# Nanobody substitutions against a Burkholderia DUF3717 protein

The target is a DUF3717 domain-containing protein from Burkholderia.

Target sequence: MPAKVSTVTIEHVETTINSLKAKRRFVAVDIAIEMKLATLGELYGQMLCEHTTAVDLRDLTEEQRRLLTEAA

Starting nanobody, numbered sequentially along the chain: EVQLVESGGGLVQPGGSLRLSCAASGFTERILVMHWVRQAPGKGLEWVATIIVSINSPDYVDSVKGRFTISRDNAKKSLYLQMNSLRAEDTAVYYCAAVARSEDNSGKLFYYRGQGTLVTVSS

In silico complex, binder last:
């Protein structure tokens, strides 16, 4: 059986950030969107700083996992 | 105590420029995102510009692209909004805002917004 996806790539994090940014164009200020962007931006910045291209799902916080593993 | 204090608002004619500043102080949390929002008379809050601190990545609402520039001084924890080619529709109270993460075990996110600075674009 194929294994479940066990890692998240930096490209996946970037794509998720861009999807959230796009939602701003159609709504008034949404604090929830801003908090999601803050969470993902923190992860993305850490990966850039540490030169990490993928992170094990088990090493993510629950919040990070939820944002990156849920359907948009 | 956490504070975000805006300054630089005022009265300016259409086509003019203003530079808004936001001083952040008292943060024990890690600031992750800073942004400008505005509220025109009788309207709700509108997101204007954001910067993701860790990657210095700016983003803007379409109506201000090419006219406004968000920037940040990391050392001073200051946020700026350079506003050029101002139009009457830019009239609003502009608020500085930040999302910060607690350094305790909870890792909670907090949203802070300043008191605002009034920008009036009128002939």
């Amino acid at each position: 059986m194929p294994a479940k996806v066990s890692t998240v790539t930096i490209e996946h994090v970037e794509t998720t950030i861009n999807s959230l940014k796009a939602k701003r164009r159609f709504v008034a200020v949404d604090i929830a969107i801003e908090m999601k962007l803050a969470t993902l931006g923190e992860l993305y910045g850490q990966m850039l700083c540490e030169h990490t291209t993928a992170v094990d799902l088990r090493d993510l916080t629950e919040e990070q996992r939820r944002l990156l593993t849920e359907a948009a | 105590e956490v504070q975000l204090v805006e300054s630089g608002g005022g009265l300016v004619q259409p086509g003019g420029s203003l530079r808004l500043s936001c001083a952040a102080s008292g943060f024990t949390e890690r600031i992750l995102v800073m942004h400008w929002v505005r509220q025109a008379p009788g309207k709700g809050l509108e997101w204007v510009a954001t910067i993701i601190v860790s990657i210095n990545s700016p983003d803007y609402v379409d109506s201000v692209k090419g006219r406004f520039t968000i920037s940040r001084d990391n050392a001073k924890k200051s946020l700026y909004l350079q506003m050029n080619s101002l139009r009457a529709e830019d009239t609003a109270v502009y608020y500085c805002a930040a999302v910060a993460r607690s350094e305790d075990n909870s890792g909670k996110l907090f949203y802070y917004r300043g008191q605002g600075t009034l920008v009036t674009v009128s002939s």

Nothing here has been measured; all structures and effects on binding are a model's predictions.

## 1. V99P

The CDR3 substitution V99P makes a far poorer predicted binder than its parent, the starting nanobody. Val99 lies against Glu34, Met35 and Ala38 on a target helix, whereas the mutant has no reliable placement. Proline restricts the backbone and lacks an amide hydrogen, so it may distort the base of the loop.

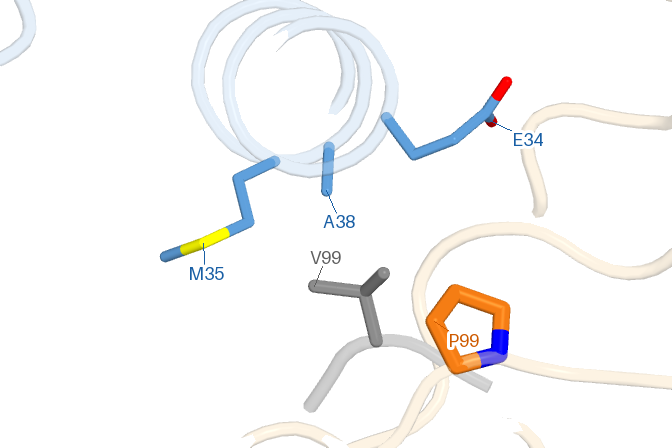
V99P beside target Glu34, Met35 and Ala38, with the old side chain gray, the new one orange and target residues blue. Only one of the repeated predictions is pictured each time, with dashes for its possible hydrogen bonds; some don't hold up in repeat predictions, and the text doesn't count them.

## 2. V33R

V33R, in CDR1, is strongly disfavored by the calculation. The parent's Val33 touches target Ala38, and with arginine the binding mode becomes uncertain. A long, charged side chain is probably hard to accommodate against this small nonpolar residue.

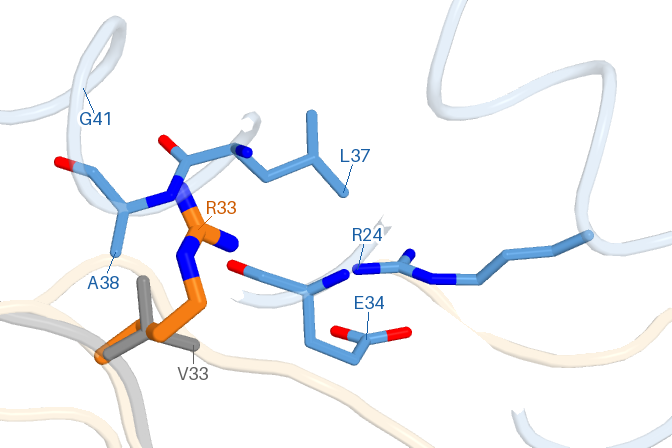
V33R laid onto the parent's pose, near target Arg24, Glu34, Leu37, Ala38 and Gly41.

## 3. L32R+V99H

The double mutant L32R+V99H ranks lower than the parent. In the parent, CDR1 Leu32 covers target Ala38 and Glu42, while Val99 meets the same helix. The mutant is not placed with confidence. Both substitutions put larger, polar groups into aliphatic contacts, but their effects cannot be separated.

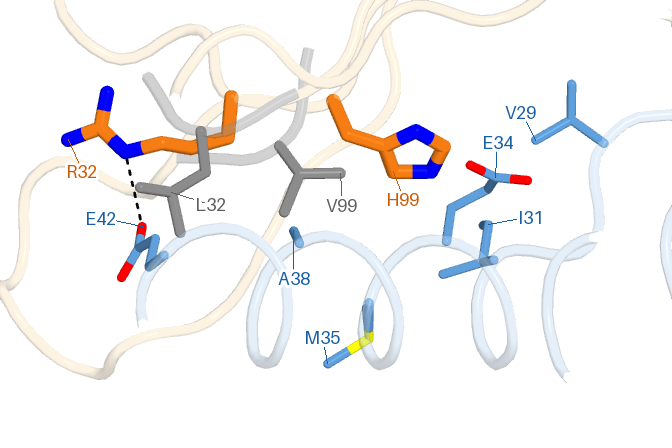
L32R+V99H with target Val29, Ile31, Glu34, Met35, Ala38 and Glu42.

## 4. T50V

With T50V in CDR2, the nanobody comes out behind in the prediction. Thr50 both rests against target Arg24 and hydrogen-bonds to it. No dependable structure emerges for the mutant, but valine is close to threonine in shape, which points to the missing hydroxyl as the cause.

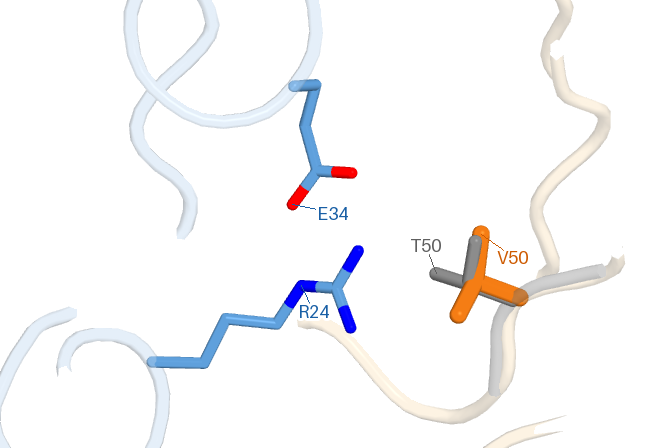
T50V laid onto the parent's pose, beside target Arg24 and Glu34.

## 5. S57D

S57D, in CDR2, is predicted to stabilize the complex greatly. The hydrogen bond from Ser57 to target Lys21 gives way to a salt bridge from Asp57, and nanobody Arg30 gains a salt bridge to target Glu42. Pairing the lysine with a full negative charge is the likeliest source of the gain, though the distant contact may contribute. This mutant becomes the parent.

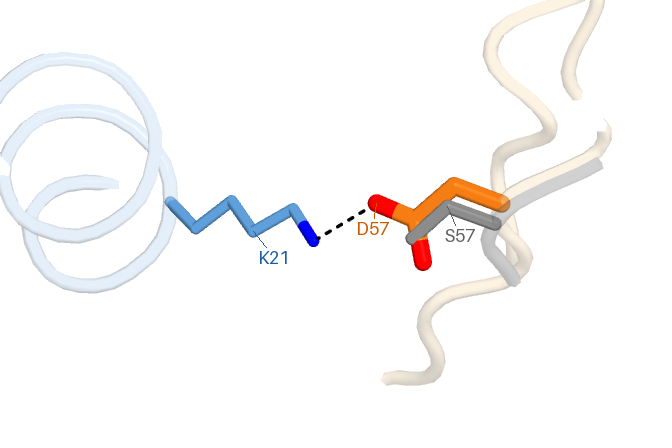
S57D beside target Lys21.

## 6. R101N

The CDR3 mutant R101N ranks far below the new parent. Arg101 forms salt bridges with target Glu42 and Glu63, and the model finds no convincing arrangement once it is replaced. Asparagine is neutral and presumably too short to span these carboxylates.

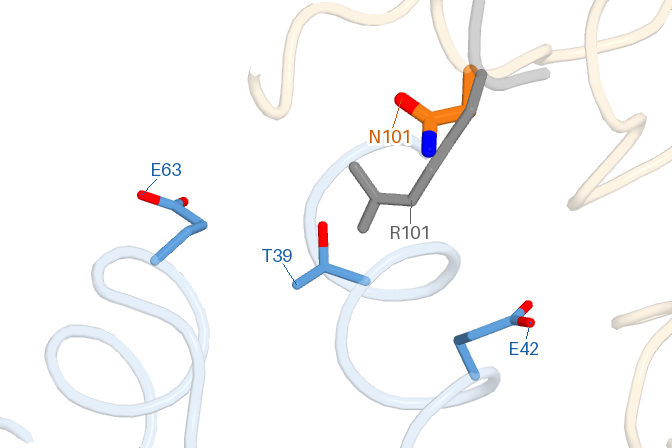
R101N with target Thr39, Glu42 and Glu63.

## 7. D59A

D59A, in CDR2, is predicted to destabilize the complex severely. Asp59 lies alongside target Lys21 and forms a salt bridge with target Arg24. The mutant's position is uncertain, but alanine's methyl group can offer this basic patch no countercharge.

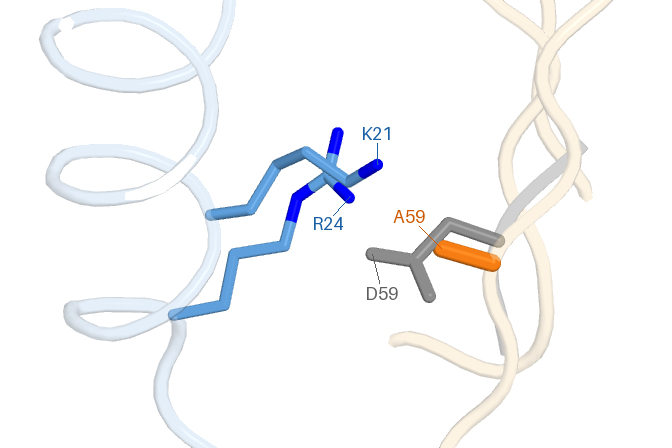
D59A beside target Lys21 and Arg24.

## 8. T50V

Made in the parent carrying Asp57, T50V again yields a poorer predicted binder. Val50 only grazes target Arg24 and Glu34, where threonine has close contact and a hydrogen bond with the arginine. This supports the view that the hydroxyl matters in these charged surroundings.

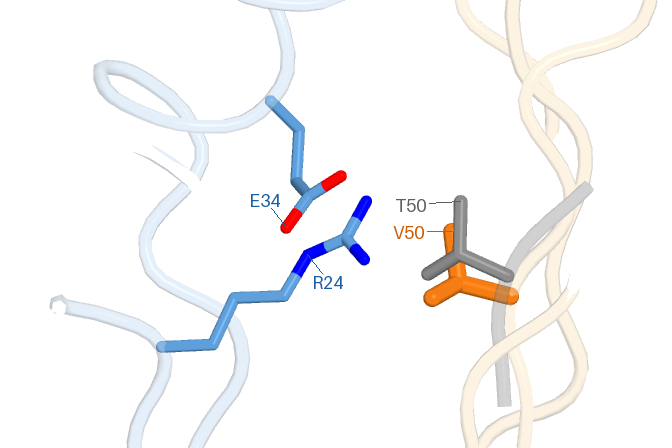
T50V beside target Arg24 and Glu34.

## 9. H35K

The calculation heavily disfavors H35K in CDR1. Lys35 contacts target Glu34, as histidine does, but forms no salt bridge with it; elsewhere, nanobody Asp62 gains one with target Arg25. These contacts do not explain the loss. One possibility is that the lysine's charge is partly buried without compensation.

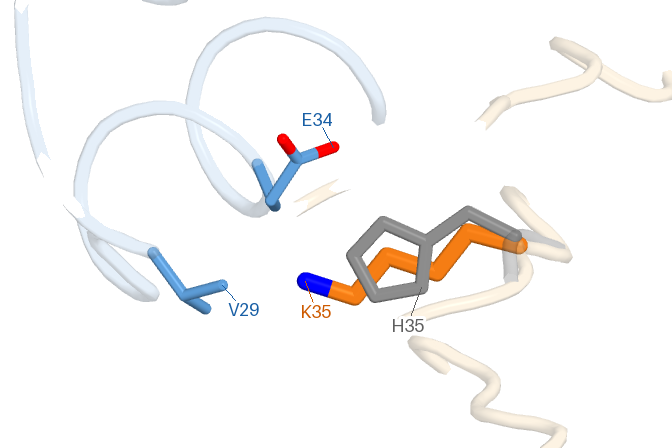
H35K with target Val29 and Glu34.

## 10. T50I

T50I comes out far behind the parent in the prediction. Isoleucine cannot reproduce the hydrogen bond from Thr50 to target Arg24, and the complex is poorly defined. The penalty exceeds that of valine, suggesting that extra bulk compounds the loss of the hydroxyl.

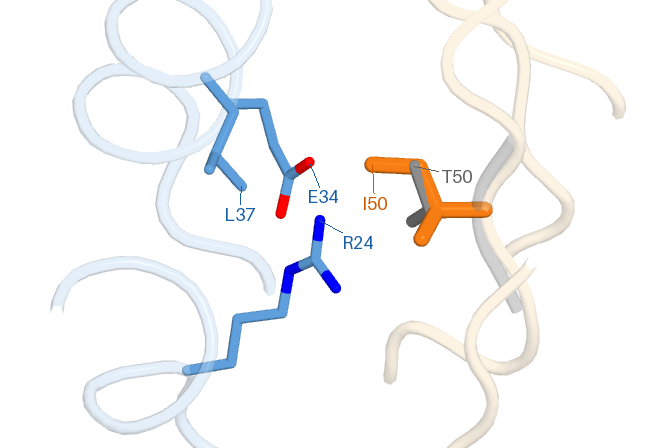
T50I with target Arg24, Glu34 and Leu37.

## 11. V99D

A much poorer predicted binder results from V99D. The valine's contacts with target Glu34, Met35 and Ala38 are replaced by no clear binding mode. Aspartate would bring a negative charge close to that glutamate and shed water against an otherwise nonpolar surface, both probably costly.

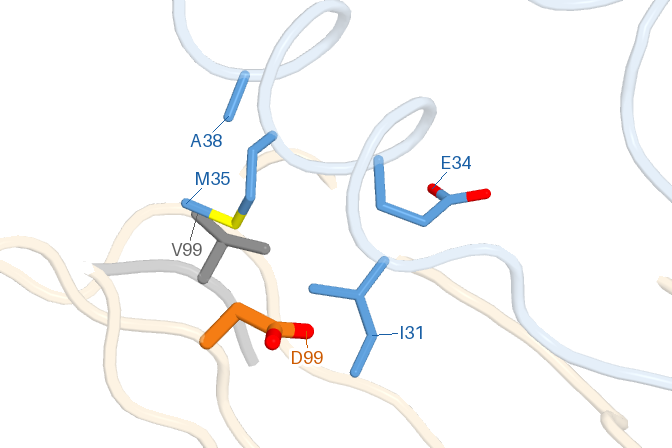
V99D with target Ile31, Glu34, Met35 and Ala38.

## 12. V33G

V33G ranks far lower than the parent. Glycine removes the side chain that meets target Ala38, and the model cannot settle on a placement. An unfilled space and a more flexible CDR1 are both plausible causes.

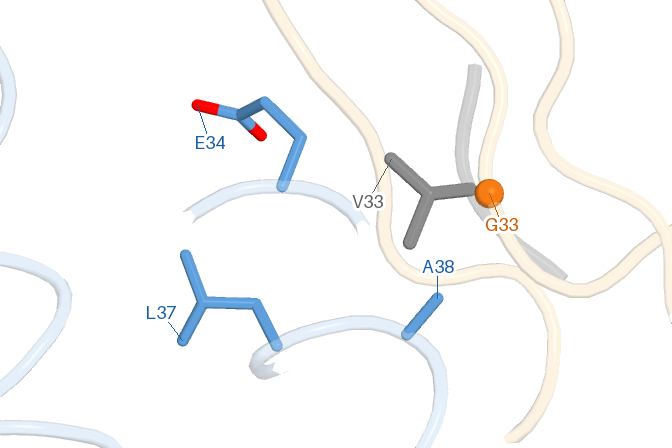
V33G beside target Glu34, Leu37 and Ala38.

## 13. D59E

The prediction puts D59E far behind the parent. Glutamate keeps the charge with which Asp59 engages target Arg24, next to Lys21, yet the mutant has no trustworthy pose. The salt bridge seems to depend on geometry that an additional methylene upsets.

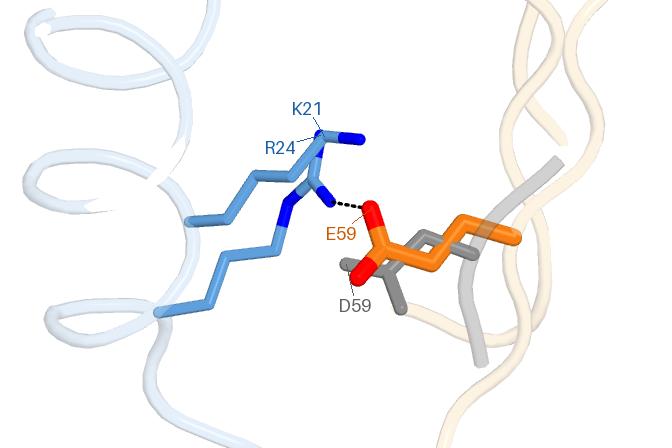
D59E beside target Lys21 and Arg24.

## 14. T50Y

T50Y is strongly disfavored by the calculation. The close approach of Thr50 to target Arg24 gives way to an ill-defined complex. Tyrosine has a hydroxyl, but carries it at the end of a large ring that probably does not fit here.

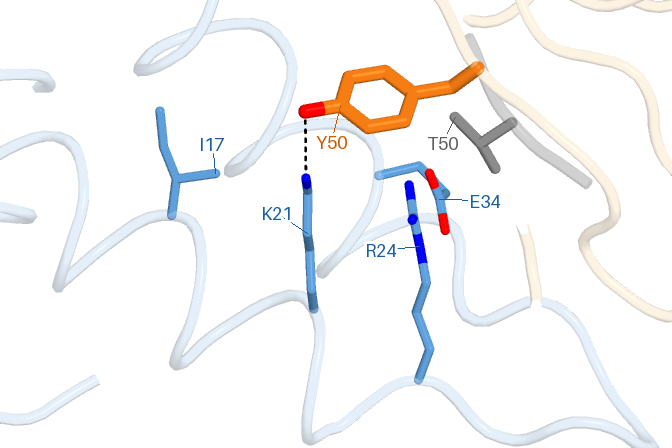
T50Y with target Ile17, Lys21, Arg24 and Glu34.

## 15. V33L

The V33L mutant is a better predicted binder than the parent. Where Val33 reaches only target Ala38, Leu33 also contacts Glu34 and Leu37 on that helix. A slightly longer aliphatic chain appears to fill the available space without the charge or length of arginine. V33L joins S57D in the parent.

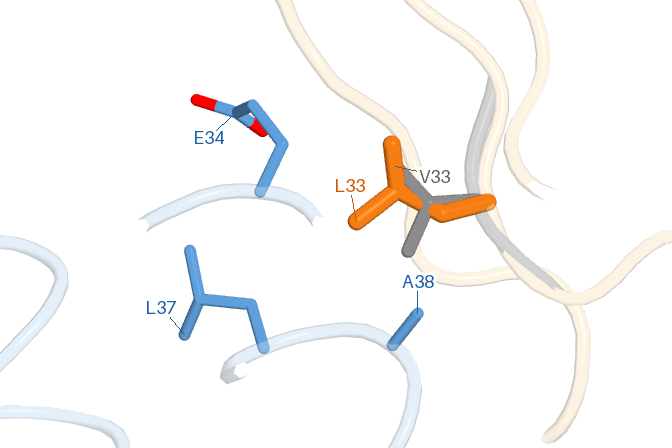
V33L beside target Glu34, Leu37 and Ala38.

## 16. L33Y

L33Y is predicted to destabilize the complex greatly. Tyr33 keeps the leucine's contacts and adds hydrogen bonds to target Arg24 and Glu34. Nanobody Ile55 also gains contact with target Gly45, and Asp59 a salt bridge to target Lys21.

However, nanobody Leu32 loses target Ala38, while Thr50 loses its packing against target Arg24 and a hydrogen bond that it makes to target Glu34 in this parent. The ring may displace its neighbors at a cost that the new polar contacts cannot repay.

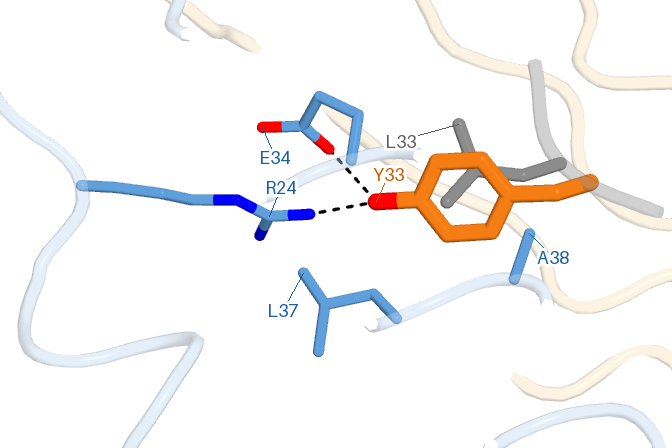
L33Y with target Arg24, Glu34, Leu37 and Ala38.

## 17. S54P+P58I

The CDR2 pair S54P+P58I comes out ahead in the prediction. Ser54 hydrogen-bonds to the backbone of target Gly41, whereas Pro54 sits against target Gly41 and Glu42. Nanobody position 58 has no persistent target contact as either proline or isoleucine. Elsewhere, nanobody Asp59 gains contact with target Lys21, Thr50 loses its hydrogen bond to target Glu34, and Ile52 loses contact with target Gly41.

The proline ring may suit the flat spot that glycine leaves on the helix, or moving the proline may reshape the loop. Neither substitution is tested alone, and both pass into the parent.

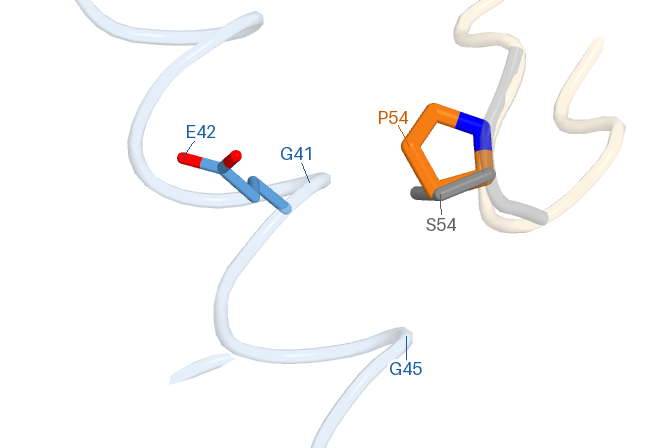
S54P beside target Gly41, Glu42 and Gly45.

## 18. H35S

H35S ranks about level with the parent and is not adopted. His35 lies against target Glu34, which Ser35 scarcely reaches. The histidine's contact therefore seems to contribute little, and the earlier penalty for lysine more likely reflects what lysine introduces.

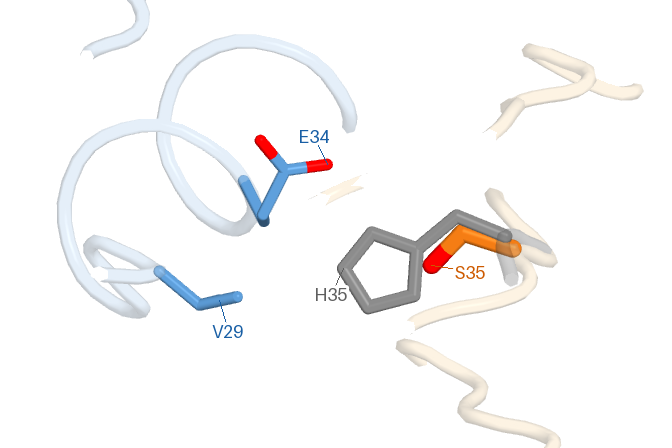
H35S with target Val29 and Glu34.

## What the target wants from a binder

The best design of the series carries V33L+S54P+S57D+P58I. It is a far better predicted binder than the starting nanobody, and its interface is modelled with confidence.

Final sequence: EVQLVESGGGLVQPGGSLRLSCAASGFTERILLMHWVRQAPGKGLEWVATIIVPINDIDYVDSVKGRFTISRDNAKKSLYLQMNSLRAEDTAVYYCAAVARSEDNSGKLFYYRGQGTLVTVSS

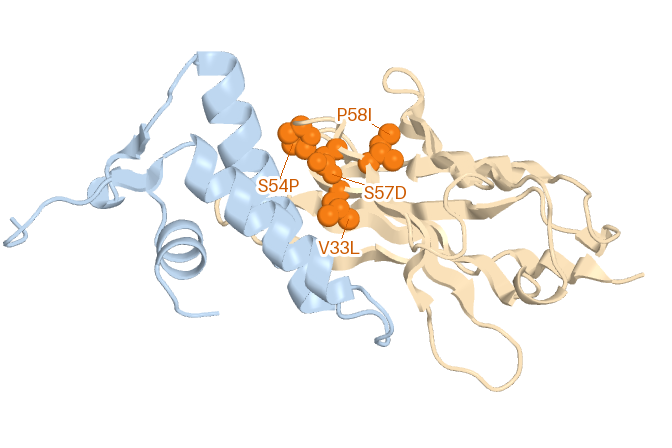
The final complex, with the target pale blue, the nanobody pale orange and the side chains that differ from the start as orange spheres.

The predictions favor complementary charges at two sites. The target's basic Lys21 and Arg24 are met by nanobody Asp57 and Asp59, and its acidic Glu42 and Glu63 by nanobody Arg101. Size appears to matter along with chemistry: position 59 prefers aspartate to glutamate, and position 50 prefers threonine, with its compact hydroxyl-bearing side chain, to every replacement tried.

Along the target helix from Glu34 to Glu42, the calculation favors aliphatic side chains of moderate size, notably leucine at nanobody position 33 and valine at 99, with Leu32 alongside. Pro54 is favored in combination with Ile58. Nanobody Val37, Leu45, Trp47, Ile52, Ile55, Leu109 and Tyr111 complete the modelled interface but are not varied, and position 35 accepts histidine or serine.

The predictions argue against arginine, glycine or tyrosine at nanobody position 33, proline or aspartate at 99, lysine at 35, nonpolar or bulky residues at 50, and loss of charge at 59 or 101. They favor side chains that fit the available space over larger ones that add hydrogen bonds at the expense of their neighbors' contacts.